# Substitutions in an antibody Fv against a sulfurtransferase

The target is a sulfurtransferase from Oceanospirillaceae.

Target sequence: MAKHDKTMTKAITLEVDNDGFLLNHFNWNEDIAQQLAENEGIDLTQNHWQLIHLIRQFYQEFDISPAMRPLTKYIKLHLGPEQASSIYLMQLFPQSPAKYLAKIAGLPRPENCL

Starting Fv, with heavy and light chains each numbered sequentially: VH: QVQLQESGPGLVKPSETLSLTCTVSGFSLSYSTLHWVRQAPGKGLEWLGVIRPGGSTYYNTPFTSRLTISVDTSKNQFSLKLSSVTAADTAVYYCARGEPTAFRHWGQGTLVTVSS VL: EIVLTQSPDFQSVTPKEKVTITCRASQSVESDLHWYQQKPDQSPKLLIKHASTLLSGIPSRFSGSGSGTDFTLTINSLEAEDAATYYCQQTETYPFTFGQGTKLEIK

In silico complex, binder last:
Amino acid sequence: MAKHDKTMTKAITLEVDNDGFLLNHFNWNEDIAQQLAENEGIDLTQNHWQLIHLIRQFYQEFDISPAMRPLTKYIKLHLGPEQASSIYLMQLFPQSPAKYLAKIAGLPRPENCL
Amino acid sequence: QVQLQESGPGLVKPSETLSLTCTVSGFSLSYSTLHWVRQAPGKGLEWLGVIRPGGSTYYNTPFTSRLTISVDTSKNQFSLKLSSVTAADTAVYYCARGEPTAFRHWGQGTLVTVSS
Amino acid sequence: EIVLTQSPDFQSVTPKEKVTITCRASQSVESDLHWYQQKPDQSPKLLIKHASTLLSGIPSRFSGSGSGTDFTLTINSLEAEDAATYYCQQTETYPFTFGQGTKLEIK
């Protein structure tokens, strides 16, 4: 392990749009997800990671980021009804769960996400 | 490589418990739903139930009182127990992985015969 | 629960002909409808996911269409190896359900 706490760590510059969405979602990895979450003030836990991976599976299947209704349906099928509640999702991704989950998962903005 | 393999006894006596194991490899149990499907000889496919990441389950309505699906992540296995079996439970039993919902990967199936 | 009704139950078909199999859902499943092929003594094989998306490695003579309640699987020029039983499946909601199956045989 190199000892370099005093040296400048090379910053990974994220190429994002004006709202913080990753411009090239094919370059996503979990380190990029951490940076995107930090930029939004969200501390990722295992509960966040389950949703991040699930929404990326959704994107692989449907080629689109889910809006809130398809998102909660998918969560209910895969994780169960408690994890699909708006209260649970708002605790993990405040304000707009579908928007911020897609953003941190490196996916395009969901359609009609307001 | 994603693989699923069913194992268990091929013959079960009426009123006893049918017990099967599906051994899996090549994917993470942390992000997959795991399903059991059966097919009576000459008949169609019947979905039995699912176990989700985290251990919650959903069983098809006819089986809610008799079916238990469980997972052992340390062994990369999930299991089916069906109690109080009758001749109507004679079928080929398949395990399958939801990806995330359609079943792209299936086990080869194992025939279980319920007979005296 | 959502009932899927396939038509026909059985069809004997001459090679090179077009085959159409339908699946009707008792309520909307949107596009969460999948098609499987099953040959004797084999596991089901996923052909088409989400109504119309052909899986990699599946011959292009297979296609799927529909949304909501009415779905169609088409084999545009039947080959002998396509003799099998075909199932639709919905994954819109639990419990997941399959159609009763359509058996295709070669004349």

All structures are computed rather than measured, and every statement about binding rests on a prediction of the interface.

## Step 1: light E92T

Light E92T, in CDR-L3, strengthens predicted binding and enters the working design. The glutamate lies against target K73 and forms a salt bridge with it, whereas threonine makes a hydrogen bond. Light E30 and D32 already pair with this lysine, so a third carboxylate may be surplus.

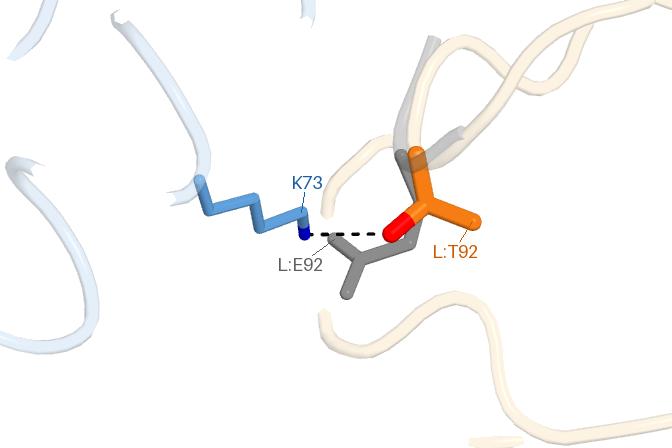
Light E92T beside target K73, with the old side chain in gray, the new in orange and the target in blue. Throughout, dashed lines are the polar contacts of just the one model drawn; only those that persist from model to model count as bonds in the text.

## Step 2: heavy T101P

With heavy T101P, in CDR-H3, the modelled interface deteriorates sharply, and the substitution is set aside. Threonine hydrogen-bonds to target H78, while proline has neither a hydroxyl nor a backbone NH. Losing that bond may be costly in this loop as it stands, although the variant cannot be placed reliably.

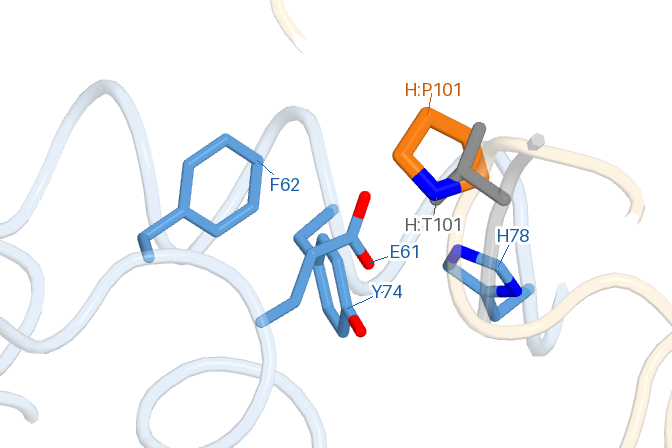
Heavy T101P with target E61, F62, Y74 and H78.

## Step 3: light D32K

Predicted affinity is far lower after light D32K, in CDR-L1, so aspartate stays. It forms a salt bridge with target K73. The variant's orientation is uncertain, but reversing the charge plausibly turns attraction into repulsion.

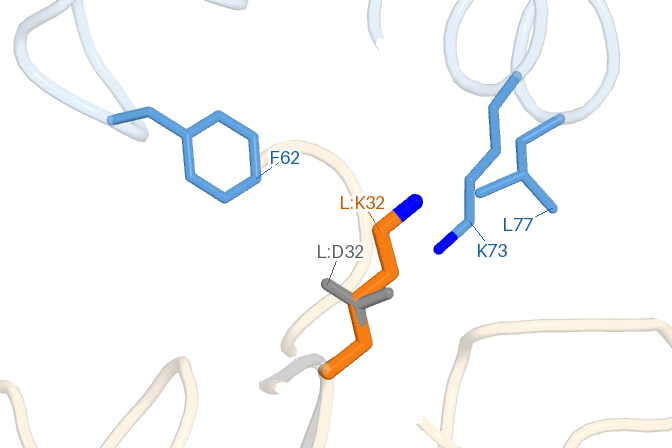
Light D32K overlaid on the earlier pose, with target F62, K73 and L77.

## Step 4: heavy P100I/T101P and light T93D

Heavy P100I/T101P with light T93D improves the modelled interface, and all three are carried forward. Heavy P100 rests against target Q57, E61 and Y74, and isoleucine keeps only E61. Heavy P101 gives up threonine's hydrogen bond and merely grazes target L77 and H78, while light 93 remains peripheral.

The gain appears next door, where the backbone of heavy E99 now hydrogen-bonds to target Q57, Y74 and H78. Shifting the proline along by one position may reshape the loop, which would explain why T101P is tolerated here. No single substitution can take the credit.

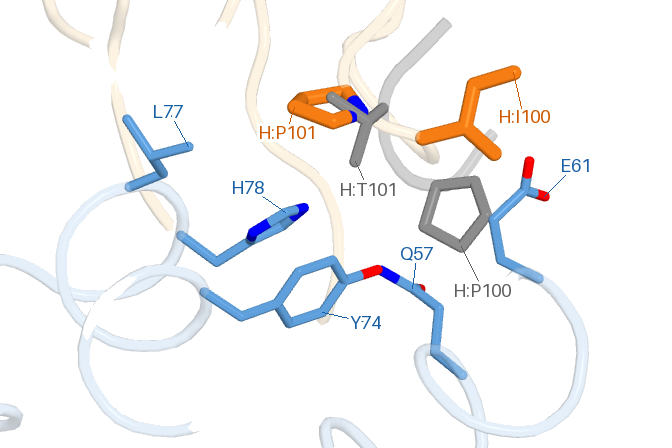
Heavy P100I/T101P with target Q57, E61, Y74, L77 and H78.

## Step 5: heavy R52F/G98T and light F96V

Combining heavy R52F/G98T with light F96V makes predicted binding much weaker, and none is kept. Heavy R52, in CDR-H2, hydrogen-bonds to the backbone of target L77 and lies along H78, L79 and G80. The other two residues only brush the target. Phenylalanine cannot supply that bond, a possible cause that is neither isolated nor backed by a dependable structure.

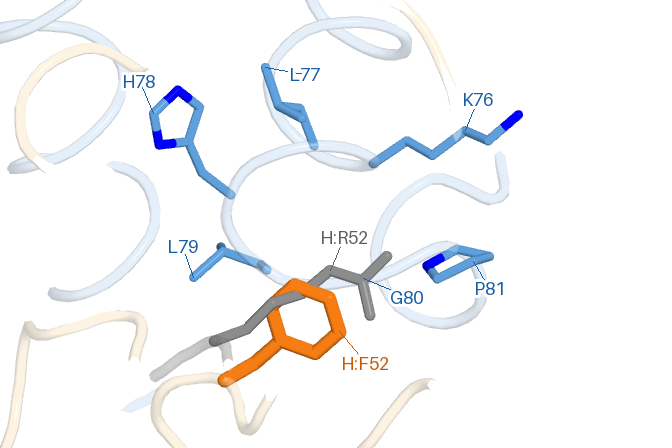
Heavy R52F with target K76 through P81.

## Step 6: heavy Y31F/R52S

Heavy Y31F/R52S lowers predicted affinity greatly and is dropped. In the working design, heavy Y31 of CDR-H1 sits against target H53. Phenylalanine retains its ring, whereas serine lacks the reach of heavy R52 across target L77 to G80. The latter looks the larger loss, though the new contacts are unresolved.

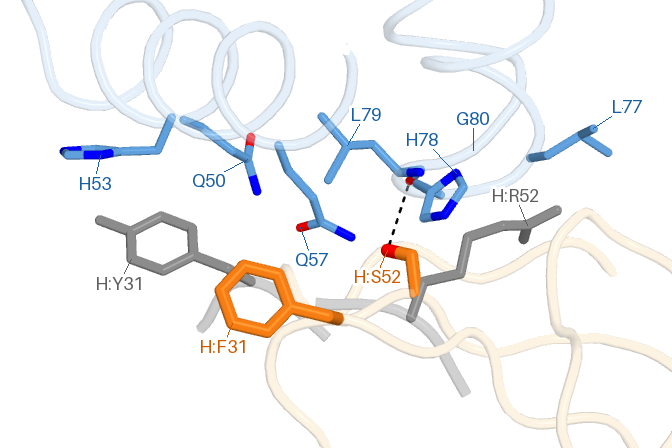
Heavy Y31F/R52S with target Q50, H53, Q57 and L77 through G80.

## Step 7: heavy E99L/A102P and light Y94E

The modelled interface deteriorates badly with heavy E99L/A102P and light Y94E, so the working design stands. Heavy E99 engages the target through its backbone, and heavy A102 has no consistent contact. Light Y94 both leans on target L77 and hydrogen-bonds to its backbone. No clear arrangement emerges for the variant: glutamate may suit that leucine poorly, or the heavy substitutions may distort CDR-H3.

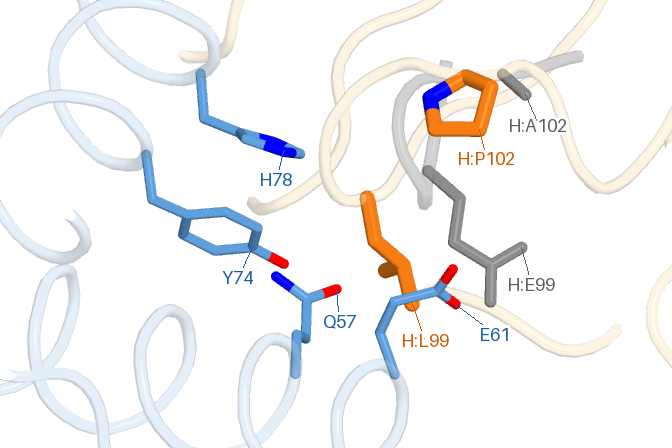
Heavy E99L/A102P with target Q57, E61, Y74 and H78.

## Step 8: heavy Y31Q and light Y94F

Pairing heavy Y31Q with light Y94F gives far weaker predicted binding, and both tyrosines stay. Glutamine removes the ring that meets target H53, and phenylalanine removes the hydroxyl that presumably bonds to the target L77 backbone. Either could matter, and the model is too uncertain to choose between them.

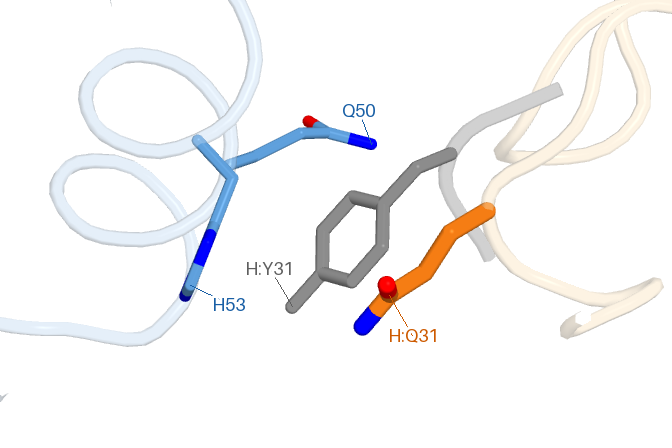
Heavy Y31Q overlaid on the earlier pose, with target Q50 and H53.

## Step 9: heavy E99K and light T92E

Predicted affinity falls steeply with heavy E99K and light T92E, and neither is retained. Light T92E undoes the favorable exchange beside target K73. Heavy E99K reverses a charge where the backbone bonds to target Q57, Y74 and H78, and may unsettle the loop. Without a reliable complex, both explanations are tentative.

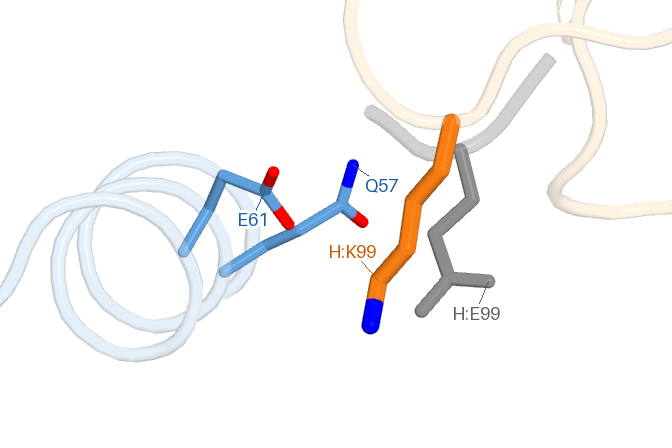
Heavy E99K with target Q57 and E61.

## Step 10: heavy G98R

Heavy G98R causes a large deterioration of the modelled interface and is discarded. Glycine only skims target H78, so lost contacts do not explain the result. The base of CDR-H3 may lack room for a larger side chain, a reading also compatible with G98T in step 5.

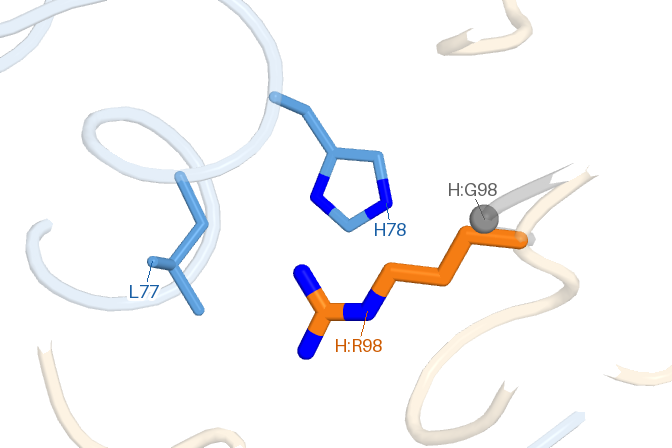
Heavy G98R overlaid on the earlier pose, with target L77 and H78.

## Step 11: heavy T33F

After heavy T33F, in CDR-H1, predicted binding is much weaker, so threonine remains. It fits against target H78, and a phenyl ring may not reproduce that close fit. The model offers no settled position for the variant.

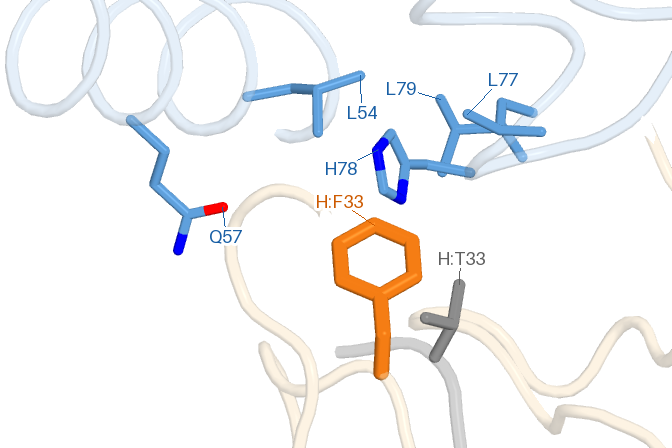
Heavy T33F with target L54, Q57, L77, H78 and L79.

## Step 12: heavy Y31H/T33S

Heavy Y31H/T33S yields far lower predicted affinity and is left out. Histidine offers target H53 a smaller, more polar ring, and serine removes a methyl group near target H78. The new geometry is unclear and the effects are inseparable, but heavy 33 may need threonine's particular shape more than mere smallness.

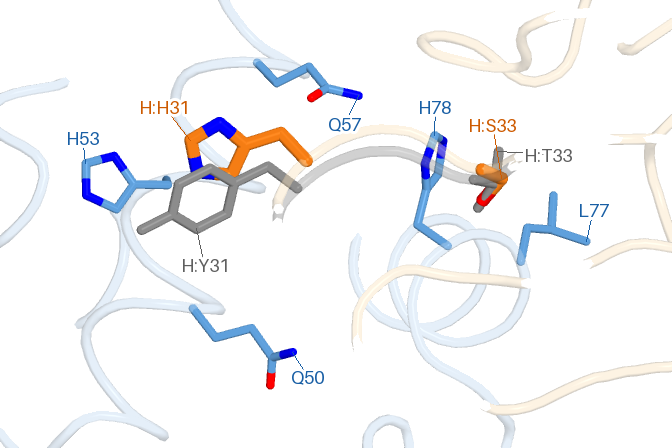
Heavy Y31H/T33S with target Q50, H53, Q57, L77 and H78.

## Step 13: heavy A102Y

With heavy A102Y, predicted affinity is higher, and tyrosine joins the working design. Where alanine makes no lasting contact, tyrosine lies against target E61 and hydrogen-bonds to it. Heavy I100 also gains contact with target Q57, F62 and Y74.

In exchange, heavy E99 loses its backbone bonds to target Q57 and Y74, and heavy R104 loses a salt bridge to target E61. The broader packing and new hydrogen bond apparently outweigh these losses.

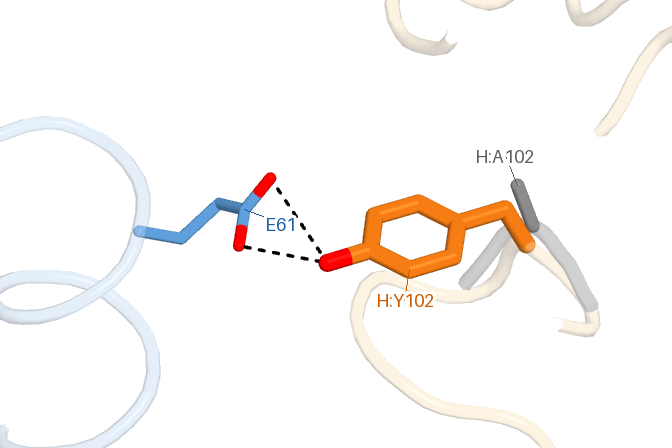
Heavy A102Y beside target E61.

## Step 14: light Y94W

Light Y94W weakens predicted binding severely and is not adopted. Tyrosine supplies both nonpolar contact and a hydrogen bond to the backbone at target L77. Tryptophan, which gives no trustworthy placement, is bulkier and carries its donor elsewhere, suggesting that aromatic character alone is insufficient.

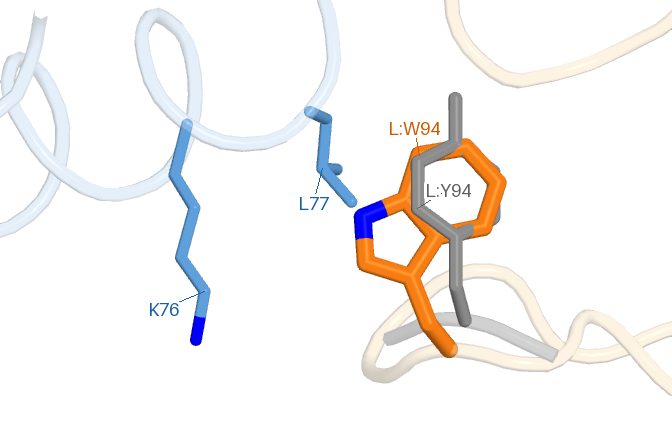
Light Y94W overlaid on the earlier pose, with target K76 and L77.

## Step 15: heavy S56R

The modelled interface deteriorates greatly with heavy S56R, in CDR-H2, and serine is kept. It has only glancing contact with target L79, and the variant's placement is doubtful, so the contacts leave this result unexplained.

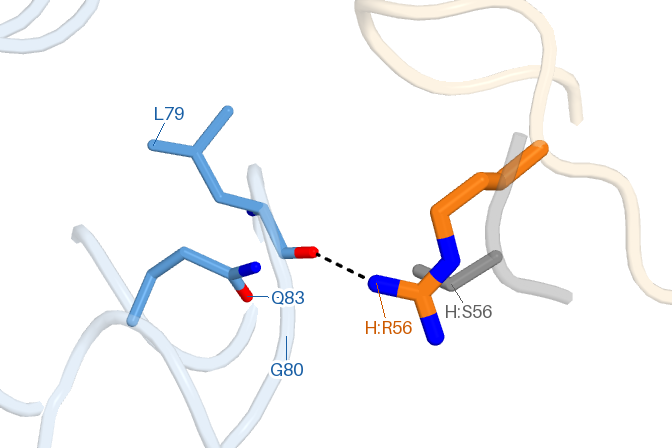
Heavy S56R with target L79, G80 and Q83.

## Step 16: heavy G54H/S56K/I100L

Heavy G54H/S56K/I100L brings much lower predicted affinity, leaving the working design unchanged. Heavy G54 and S56 scarcely reach target Q50 and L79, respectively, whereas heavy I100 nestles against target Q57, E61, F62 and Y74. A long cation at heavy 56 recalls step 15, but the variant's poorly defined complex singles out no cause.

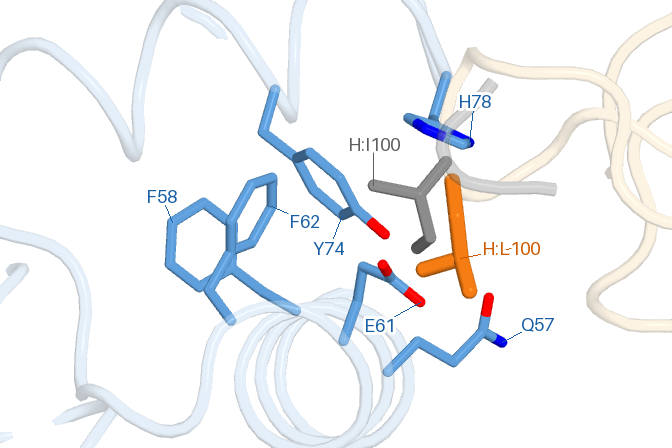
Heavy I100L with target Q57, F58, E61, F62, Y74 and H78.

## Step 17: heavy E99T

Predicted binding is far weaker with heavy E99T, so glutamate stays. Its remaining bond, to target H78, uses the backbone and does not explain a side-chain preference. Glutamate may support the loop's conformation, which would also fit the variants carrying leucine or lysine here.

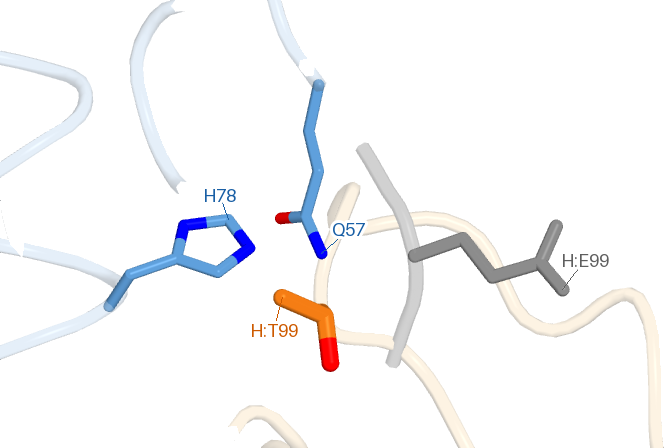
Heavy E99T overlaid on the earlier pose, with target Q57 and H78.

## Step 18: heavy I100L/P101L

With heavy I100L/P101L, the modelled interface improves, and both leucines are kept. Heavy L100 trades target Q57 for F58 while retaining E61, F62 and Y74. Heavy L101 settles against target Y74 and L77, where proline made only faint contact with L77 and H78. Target H78 loses its bond to heavy E99 but gains one to the heavy Y31 backbone, plus contact with heavy P53.

Fuller coverage of nonpolar surface probably explains the gain, although neither leucine is tested alone. The result also shows that I100L can be accommodated, despite step 16.

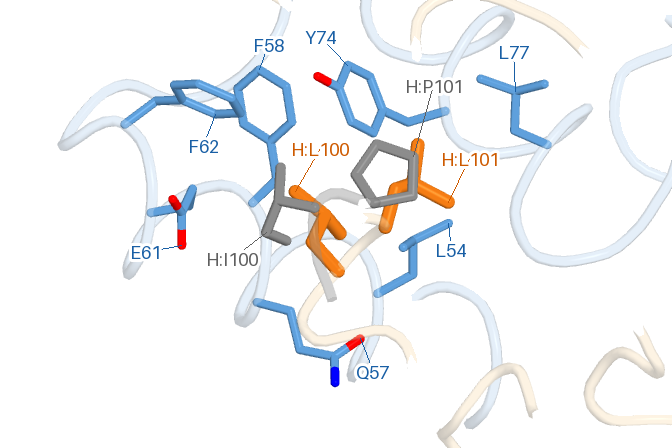
Heavy I100L/P101L with target Q57, F58, E61, F62, Y74 and L77.

## The resulting design

The best design of the series carries heavy P100L/T101L/A102Y and light E92T/T93D. Its predicted binding is far stronger than that of the starting Fv, and its interface is modelled with confidence.

Final sequence: VH: QVQLQESGPGLVKPSETLSLTCTVSGFSLSYSTLHWVRQAPGKGLEWLGVIRPGGSTYYNTPFTSRLTISVDTSKNQFSLKLSSVTAADTAVYYCARGELLYFRHWGQGTLVTVSS VL: EIVLTQSPDFQSVTPKEKVTITCRASQSVESDLHWYQQKPDQSPKLLIKHASTLLSGIPSRFSGSGSGTDFTLTINSLEAEDAATYYCQQTTDYPFTFGQGTKLEIK

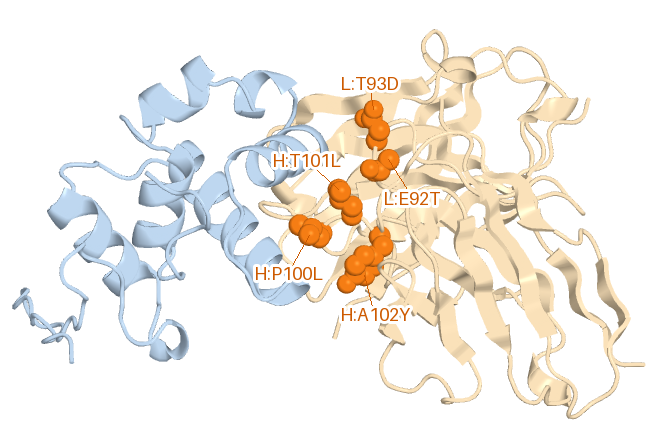
The final complex, with the target in pale blue, the binder in pale orange and side chains that differ from the start as orange spheres.

## What the target wants from a binder

The predictions favor a CDR-H3 with leucines at heavy 100 and 101, covering F58, F62, Y74 and L77 on the target's helices. Polar partners surround this patch. Target E61 takes hydrogen bonds from heavy Y102 and light H50, and a salt bridge from light K49. Target K73 pairs with acidic light E30 and D32, with neutral threonine preferred at light 92.

Around target L77 to G80, the models favor heavy R52 and light Y94, which combine packing with hydrogen bonds to the target backbone, alongside compact heavy T33 and P53. Heavy Y31 covers target Q50 and H53, though its replacements are tested only in combination.

The predictions disfavor positive charge at light 32, arginine at heavy 56 or 98, phenylalanine at heavy 33, tryptophan at light 94 and replacement of heavy E99. A position with little direct contact is not necessarily free to change.